Client: One residue stands out at this site, a phenylalanine on a strand, with acidic and greasy side chains nearby. The target is a DUF3939 domain-containing protein from Exiguobacterium: MDKKEKLGKSWWKRLTQQKEVEQDREIDITLSELRHAIHEYEQTLPKGVNRTVLLDDSQEIDTKRLKHHLSGIPKQRFFMSKETFHIVPEDERDVIYEMDQVQRALDLYMDQEKKLPLQKFQNALQLDLTCLREGGYLKTLPKRPYYVVDETLIVSLEPKETT

My starting design is an 84-residue minibinder: MRIVSERFGYVTAEDLPDGSRLIEIYADPDPDPGDPPTFEVVASARVRDDDDPATRLVALAKLRRWAFRNGVRDEVDAAIAELL

Consultant: Its first helix lies across that site, with binder Phe68 against target Phe85. All structures and binding outcomes here are computed estimates, and none has been measured.

Client: Is the p.Leu57Tyr/p.Arg65Tyr/p.Arg69Trp mutant going to bind worse than the start?

Consultant: Yes, far worse, by prediction, with no reliable pose. In the starting helix, Leu57 rests on target Glu151 and Leu153, while Arg65 and Arg69 form salt bridges with target Asp107 and Glu83. Bulky, neutral rings cannot supply those charges.

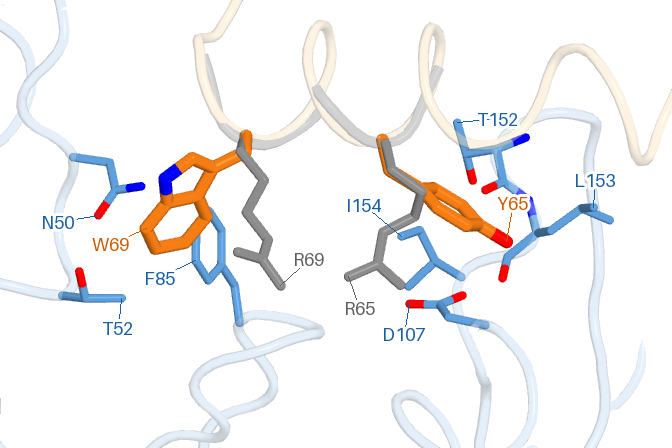
Binder p.Arg65Tyr/p.Arg69Trp laid onto the earlier pose near target Asn50, Phe85 and Asp107, with old side chains gray, new ones orange and target residues blue. The close-ups each come from a single predicted structure, whose polar contacts are dashed; only those that persist from model to model count as bonds in the text.

Client: What does p.Phe68Trp/p.Arg69Glu/p.Arg73His do to affinity?

Consultant: It lowers predicted affinity sharply, leaving the docking uncertain. Binder Phe68 fits against target Thr84, Phe85 and Ile154, where tryptophan may be too large. Glutamate could repel target Glu83, and histidine probably forfeits the salt bridge between Arg73, on the binder's second helix, and target Asp150.

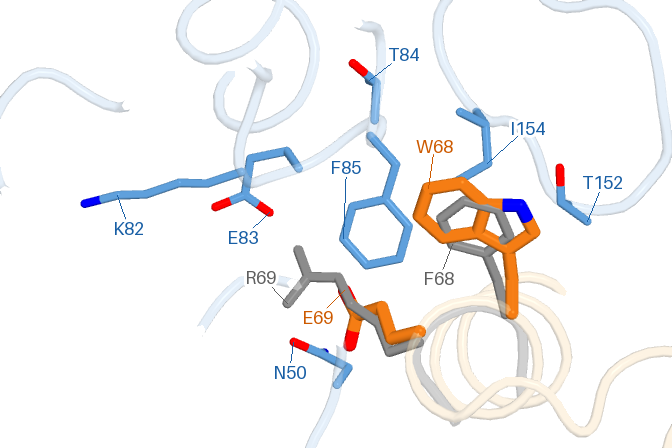
Binder p.Phe68Trp/p.Arg69Glu near target Glu83, Phe85 and Ile154.

Client: If I try p.Val58Asp/p.Arg64Tyr/p.Arg65Lys, what do you anticipate?

Consultant: A decline in predicted binding. Binder Val58 nestles among target Met110, Lys114, Lys115 and Leu116; aspartate pairs with Lys114 but lets go of the last two. Tyr64 and Lys65 keep their predecessors' partners, while binder Lys62 loses its bridge to target Asp111. New charge pairs, including binder Arg73 with target Glu151, apparently fail to compensate.

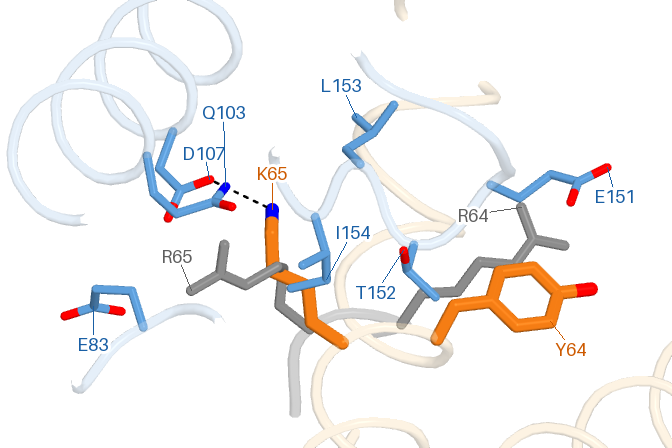
Binder p.Arg64Tyr/p.Arg65Lys near target Asp107, Glu151 and Thr152.

Client: Is the effect of p.Leu57Gln/p.Ala61Ser/p.Arg65Phe positive, negative or null?

Consultant: Strongly negative in the model, which finds no convincing pose. Binder Leu57 and Ala61 both cover target Leu153, a greasy partner for polar replacements, and phenylalanine cannot pair with target Asp107.

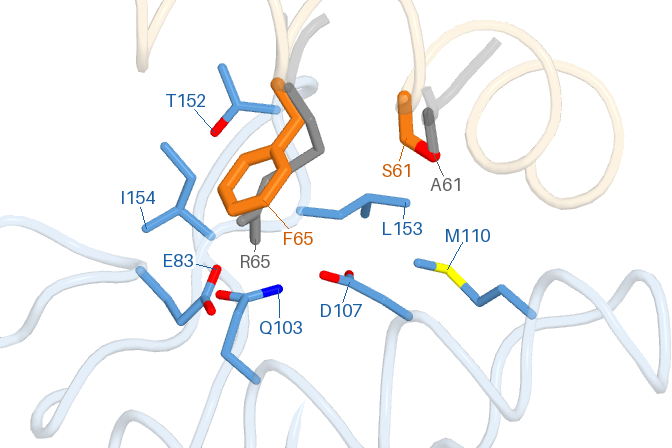
Binder p.Ala61Ser/p.Arg65Phe near target Asp107, Met110 and Leu153.

Client: I need something at least as good as the running best. Does p.Lys62Glu/p.Arg65Ala/p.Phe68Gln clear that bar?

Consultant: No, it is predicted to fall far short, without a settled binding mode. It removes the positive partners of target Asp111 and Asp107, puts an acid in place of one, and gives up the ring against target Phe85.

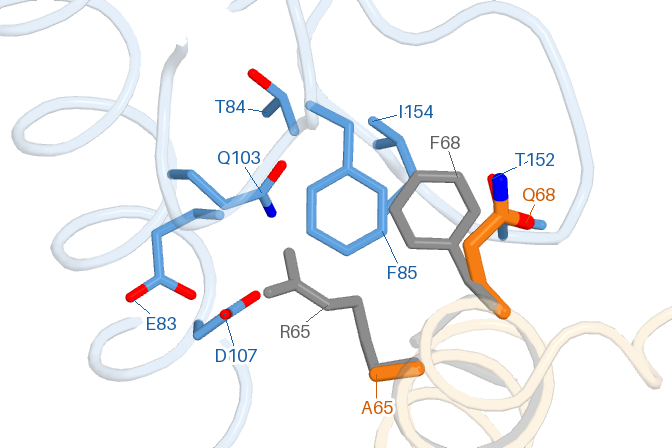
Binder p.Arg65Ala/p.Phe68Gln laid onto the earlier pose near target Phe85, Asp107 and Ile154.

Client: Will p.Pro31Tyr/p.Leu57Thr/p.Arg65Tyr bind worse?

Consultant: Yes, much worse, according to a prediction that cannot place it reliably. Pro31, in a binder loop, leans on target Lys47, and threonine has less reach than Leu57. Losing Arg65's charge is again a suspect, though never the only change.

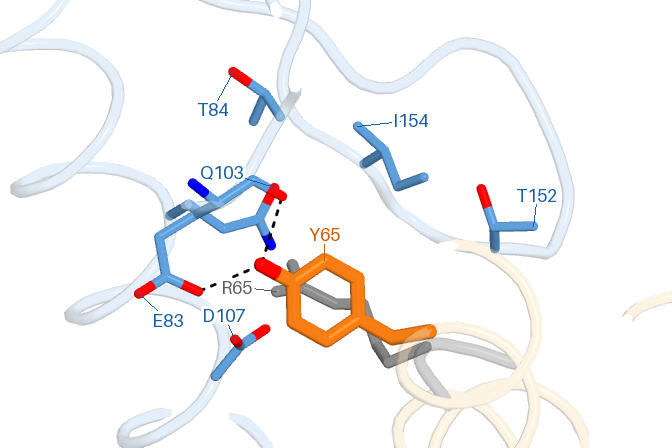
Binder p.Arg65Tyr near target Glu83, Asp107 and Ile154.

Client: How does p.Glu6Arg/p.Arg7Lys/p.Val58Ser affect affinity?

Consultant: Computed affinity drops steeply. The binder's loop loses Glu6's backbone hydrogen bond to target Lys47, which Lys7, like Arg7, only grazes. Ser58 keeps just Met110 of valine's target partners, and binder Phe68 slips off target Thr84, despite some new packing elsewhere. Together with the aspartate mutant, this suggests position 58 needs a nonpolar side chain.

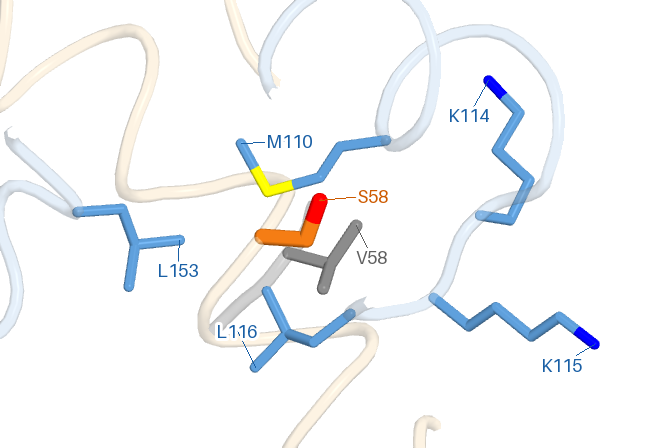
Binder p.Val58Ser near target Met110, Lys114, Lys115 and Leu116.

Client: What would you expect from p.Arg7Gly/p.Arg65Glu/p.Arg73Tyr?

Consultant: A large predicted decline, with no trustworthy pose. Binder Arg7 has little contact to lose. More plausibly, the trouble is an acid facing target Asp107, combined with losing the charge that pairs with target Asp150.

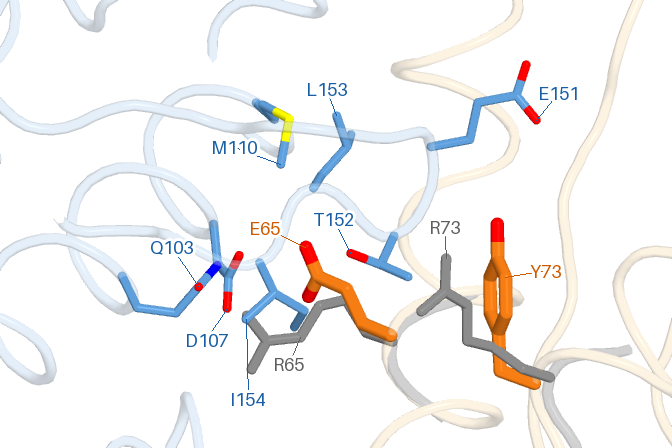
Binder p.Arg65Glu/p.Arg73Tyr near target Asp107, Glu151 and Thr152.

Client: Is p.Arg64Pro/p.Phe68Ile/p.Arg73Gln positive, negative or null for affinity?

Consultant: Heavily negative, as computed, and its placement is unclear. Binder Arg64 lies against target Glu151 and Thr152, and proline there could kink the helix. Isoleucine lacks Phe68's broad face, and glutamine lacks Arg73's charge.

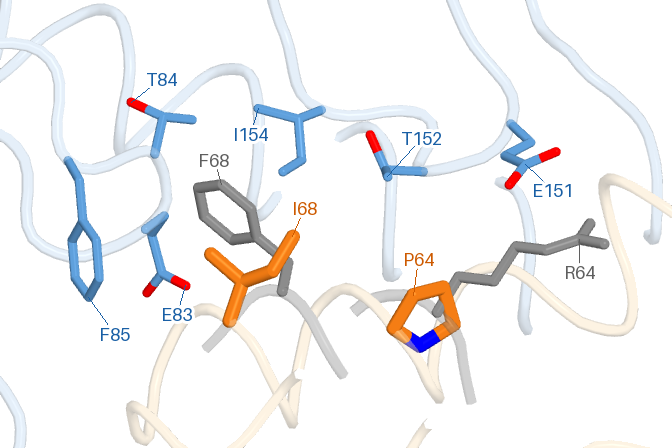
Binder p.Arg64Pro/p.Phe68Ile near target Phe85, Thr152 and Ile154.

Client: Does p.Arg7Tyr/p.Phe8Trp/p.Arg65Gly at least match the running best?

Consultant: No, it is expected to miss by a wide margin, and no dependable pose emerges. Binder Arg7 and Phe8 only brush target Lys47. Glycine, though, removes the side chain spanning target Asp107 and Ile154 and may loosen the helix.

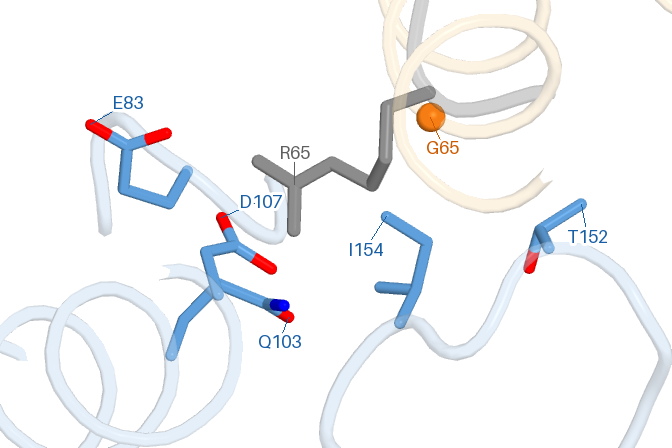
Binder p.Arg65Gly near target Asp107 and Ile154.

Client: Is p.Pro31Ala/p.Phe68Met/p.Arg73Lys going to bind worse?

Consultant: Yes, the prediction is far worse. Binder Met68 keeps target Ile154 but loses Thr84 and Phe85, suggesting that a flexible chain substitutes poorly for the ring. Ala31 leaves target Lys47. Lys73 switches from target Asp150 to Glu151, which binder Asp77 now approaches with a like charge.

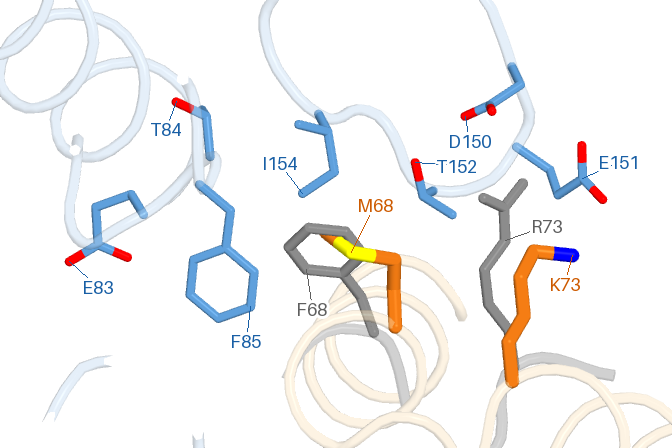
Binder p.Phe68Met/p.Arg73Lys near target Phe85, Glu151 and Ile154.

Client: What happens to affinity with p.Arg65Tyr/p.Phe68Val/p.Arg69Met?

Consultant: It falls greatly in the prediction, with no credible docking. The binder's partners for target Asp107 and Glu83 both turn neutral, and valine is probably too short to span target Thr84, Phe85 and Ile154.

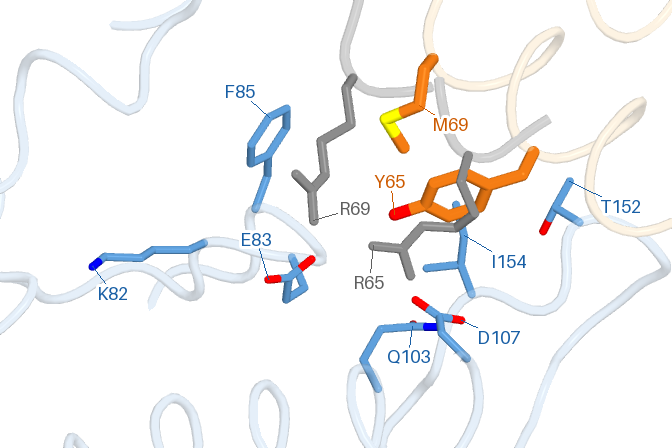
Binder p.Arg65Tyr/p.Arg69Met near target Glu83, Phe85 and Asp107.

Client: Suppose I try p.Leu57Ala/p.Arg64Glu/p.Asn70His. What do you anticipate?

Consultant: A decline in modelled binding. Ala57 keeps target Leu153 and Glu64 keeps target Thr152, but both lose Glu151, which may repel the new acid. His70 settles on target Gly48 and binder Arg65 hydrogen-bonds to target Glu83's backbone, apparently without making up the loss.

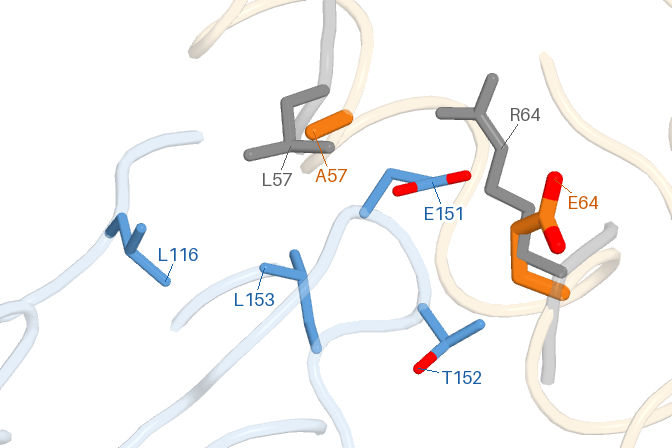
Binder p.Leu57Ala/p.Arg64Glu near target Glu151, Thr152 and Leu153.

Client: Is the effect of p.Glu6Ile/p.Arg7Gly/p.Arg69Lys positive, negative or null?

Consultant: Positive, by prediction, making this the running best. Lys69 preserves arginine's salt bridge to target Glu83, backbone hydrogen bond to Asn50 and packing on Phe85. Ile6 and Gly7 make no lasting contact, and binder Phe8 replaces Pro31 against target Lys47. Binder Ala61 and Lys62 gain packing on target Met110 and Asp111. The fit may be subtly better, but no single substitution can take credit.

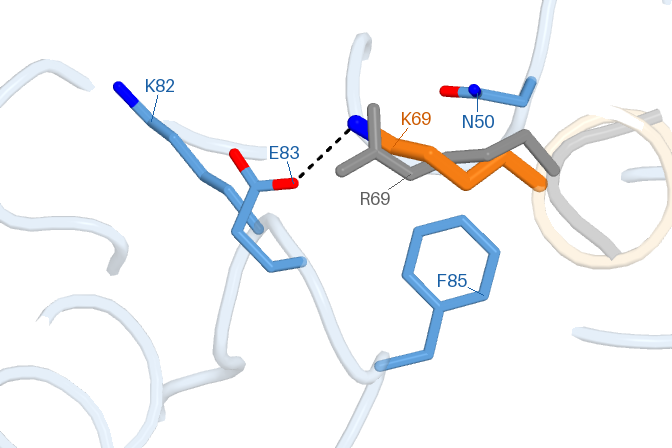
Binder p.Arg69Lys near target Asn50, Glu83 and Phe85.

Client: Building on that, does p.Phe8Asn/p.Arg65Asn/p.Arg73Lys equal or beat the running best?

Consultant: No, its predicted binding is far weaker. In the running best, binder Arg65 bridges target Glu83 and Asp107, hydrogen-bonds to Glu83's backbone and rests on Gln103. Short, neutral asparagine trades all that for packing on Ile154. Lys73 lacks the bridge to target Asp150, while Asn8 still meets target Lys47.

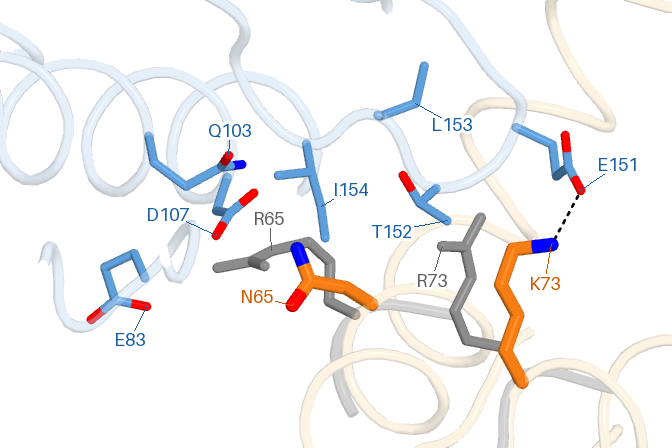
Binder p.Arg65Asn/p.Arg73Lys near target Glu83, Asp107 and Thr152.

Client: Will p.Phe8Met/p.Pro31Leu/p.Lys62Arg bind worse than the running best?

Consultant: No, about equally in the model, so it isn't carried forward. Met8 leaves target Lys47, and Leu31 stays as peripheral as proline. Arg62 lies against target Asp111 without lysine's salt bridge, so that bridge may be dispensable here.

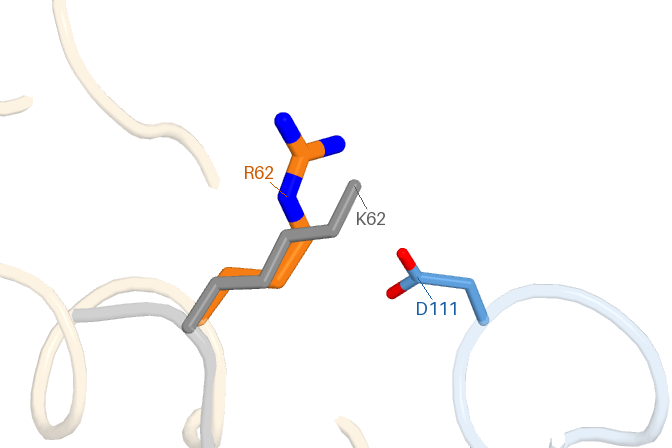
Binder p.Lys62Arg beside target Asp111.

Client: What does p.Phe8Val/p.Pro31Arg/p.Asn70Ser do to affinity?

Consultant: It raises predicted affinity and becomes the running best. Val8 still rests on target Lys47, Arg31 makes no stable contact, and Ser70 skims target Gly48 and Val49. Binder Val72 and Glu75 now engage Lys47 through packing and a salt bridge. That may outweigh binder Arg64 leaving target Glu151 and Arg73 leaving target Asp150, though the responsible substitution is unclear.

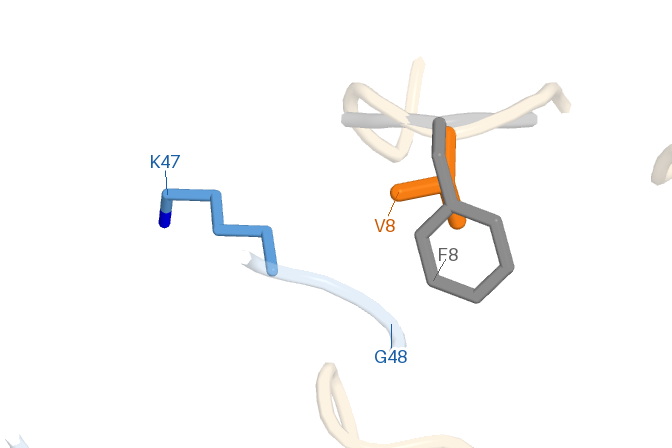
Binder p.Phe8Val near target Lys47 and Gly48, with the old binder laid onto the new pose.

Client: And if I add p.Lys62His/p.Val72Thr/p.Arg73Ala, what outcome do you expect?

Consultant: A steep predicted decline, with none of these positions holding contact. His62 loses target Asp111, and the more polar Thr72 loses target Lys47. Arg73 only skirts target Thr152 and Ile154 in the running best, so the other losses seem likelier causes.

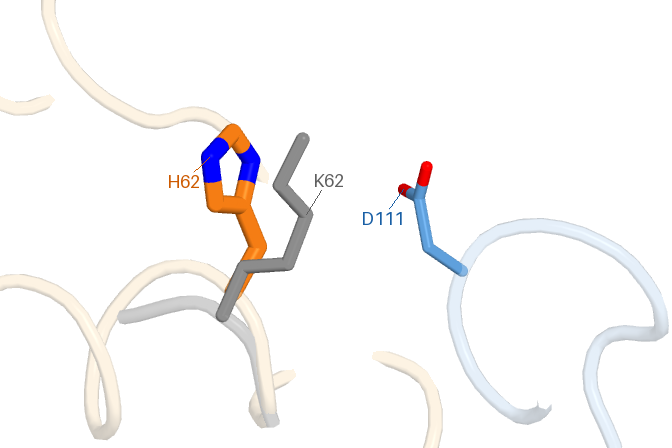
Binder p.Lys62His beside target Asp111.

Client: Which design comes out best overall?

Consultant: The one carrying p.Glu6Ile/p.Arg7Gly/p.Phe8Val/p.Pro31Arg/p.Arg69Lys/p.Asn70Ser. It is predicted to bind far better than the start, with a confidently modelled interface. Its sequence is: MRIVSIGVGYVTAEDLPDGSRLIEIYADPDRDPGDPPTFEVVASARVRDDDDPATRLVALAKLRRWAFKSGVRDEVDAAIAELL

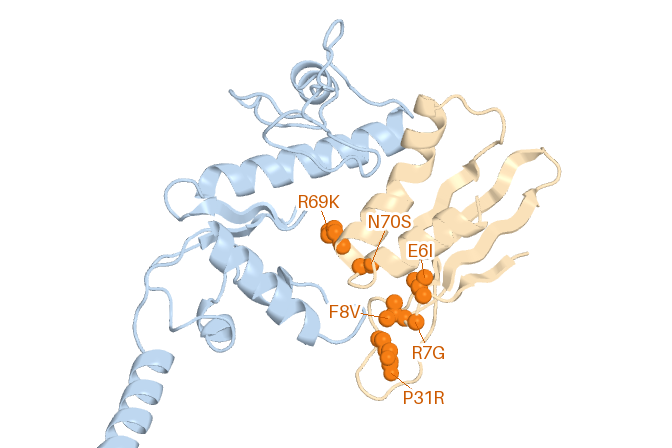
The whole final complex, target pale blue and binder pale orange, with side chains that differ from the start as orange spheres.

Client: So what does this target want from a binder?

Consultant: The predictions favor a helix combining nonpolar packing with positive charges. On the binder, that means Leu57 against target Glu151 and Leu153, Val58 among Met110, Lys114, Lys115 and Leu116, small Ala61 against Met110, and Phe68 against Thr84, Phe85 and Ile154. Arg65 reaches target Glu83 and Asp107, Lys69 pairs with Glu83, and lysine or arginine at 62 meets Asp111. At the edge, binder Val8, Val72 and Glu75 surround target Lys47, and binder positions 6, 7 and 31 tolerate change.

They disfavor acidic or neutral residues at 62, 65 and 69, polar ones at 57 and 58, and proline within the helix. Every mutant replacing Arg65 or Phe68 fares worse, but substitutions always come in groups, so each position's preference remains an inference.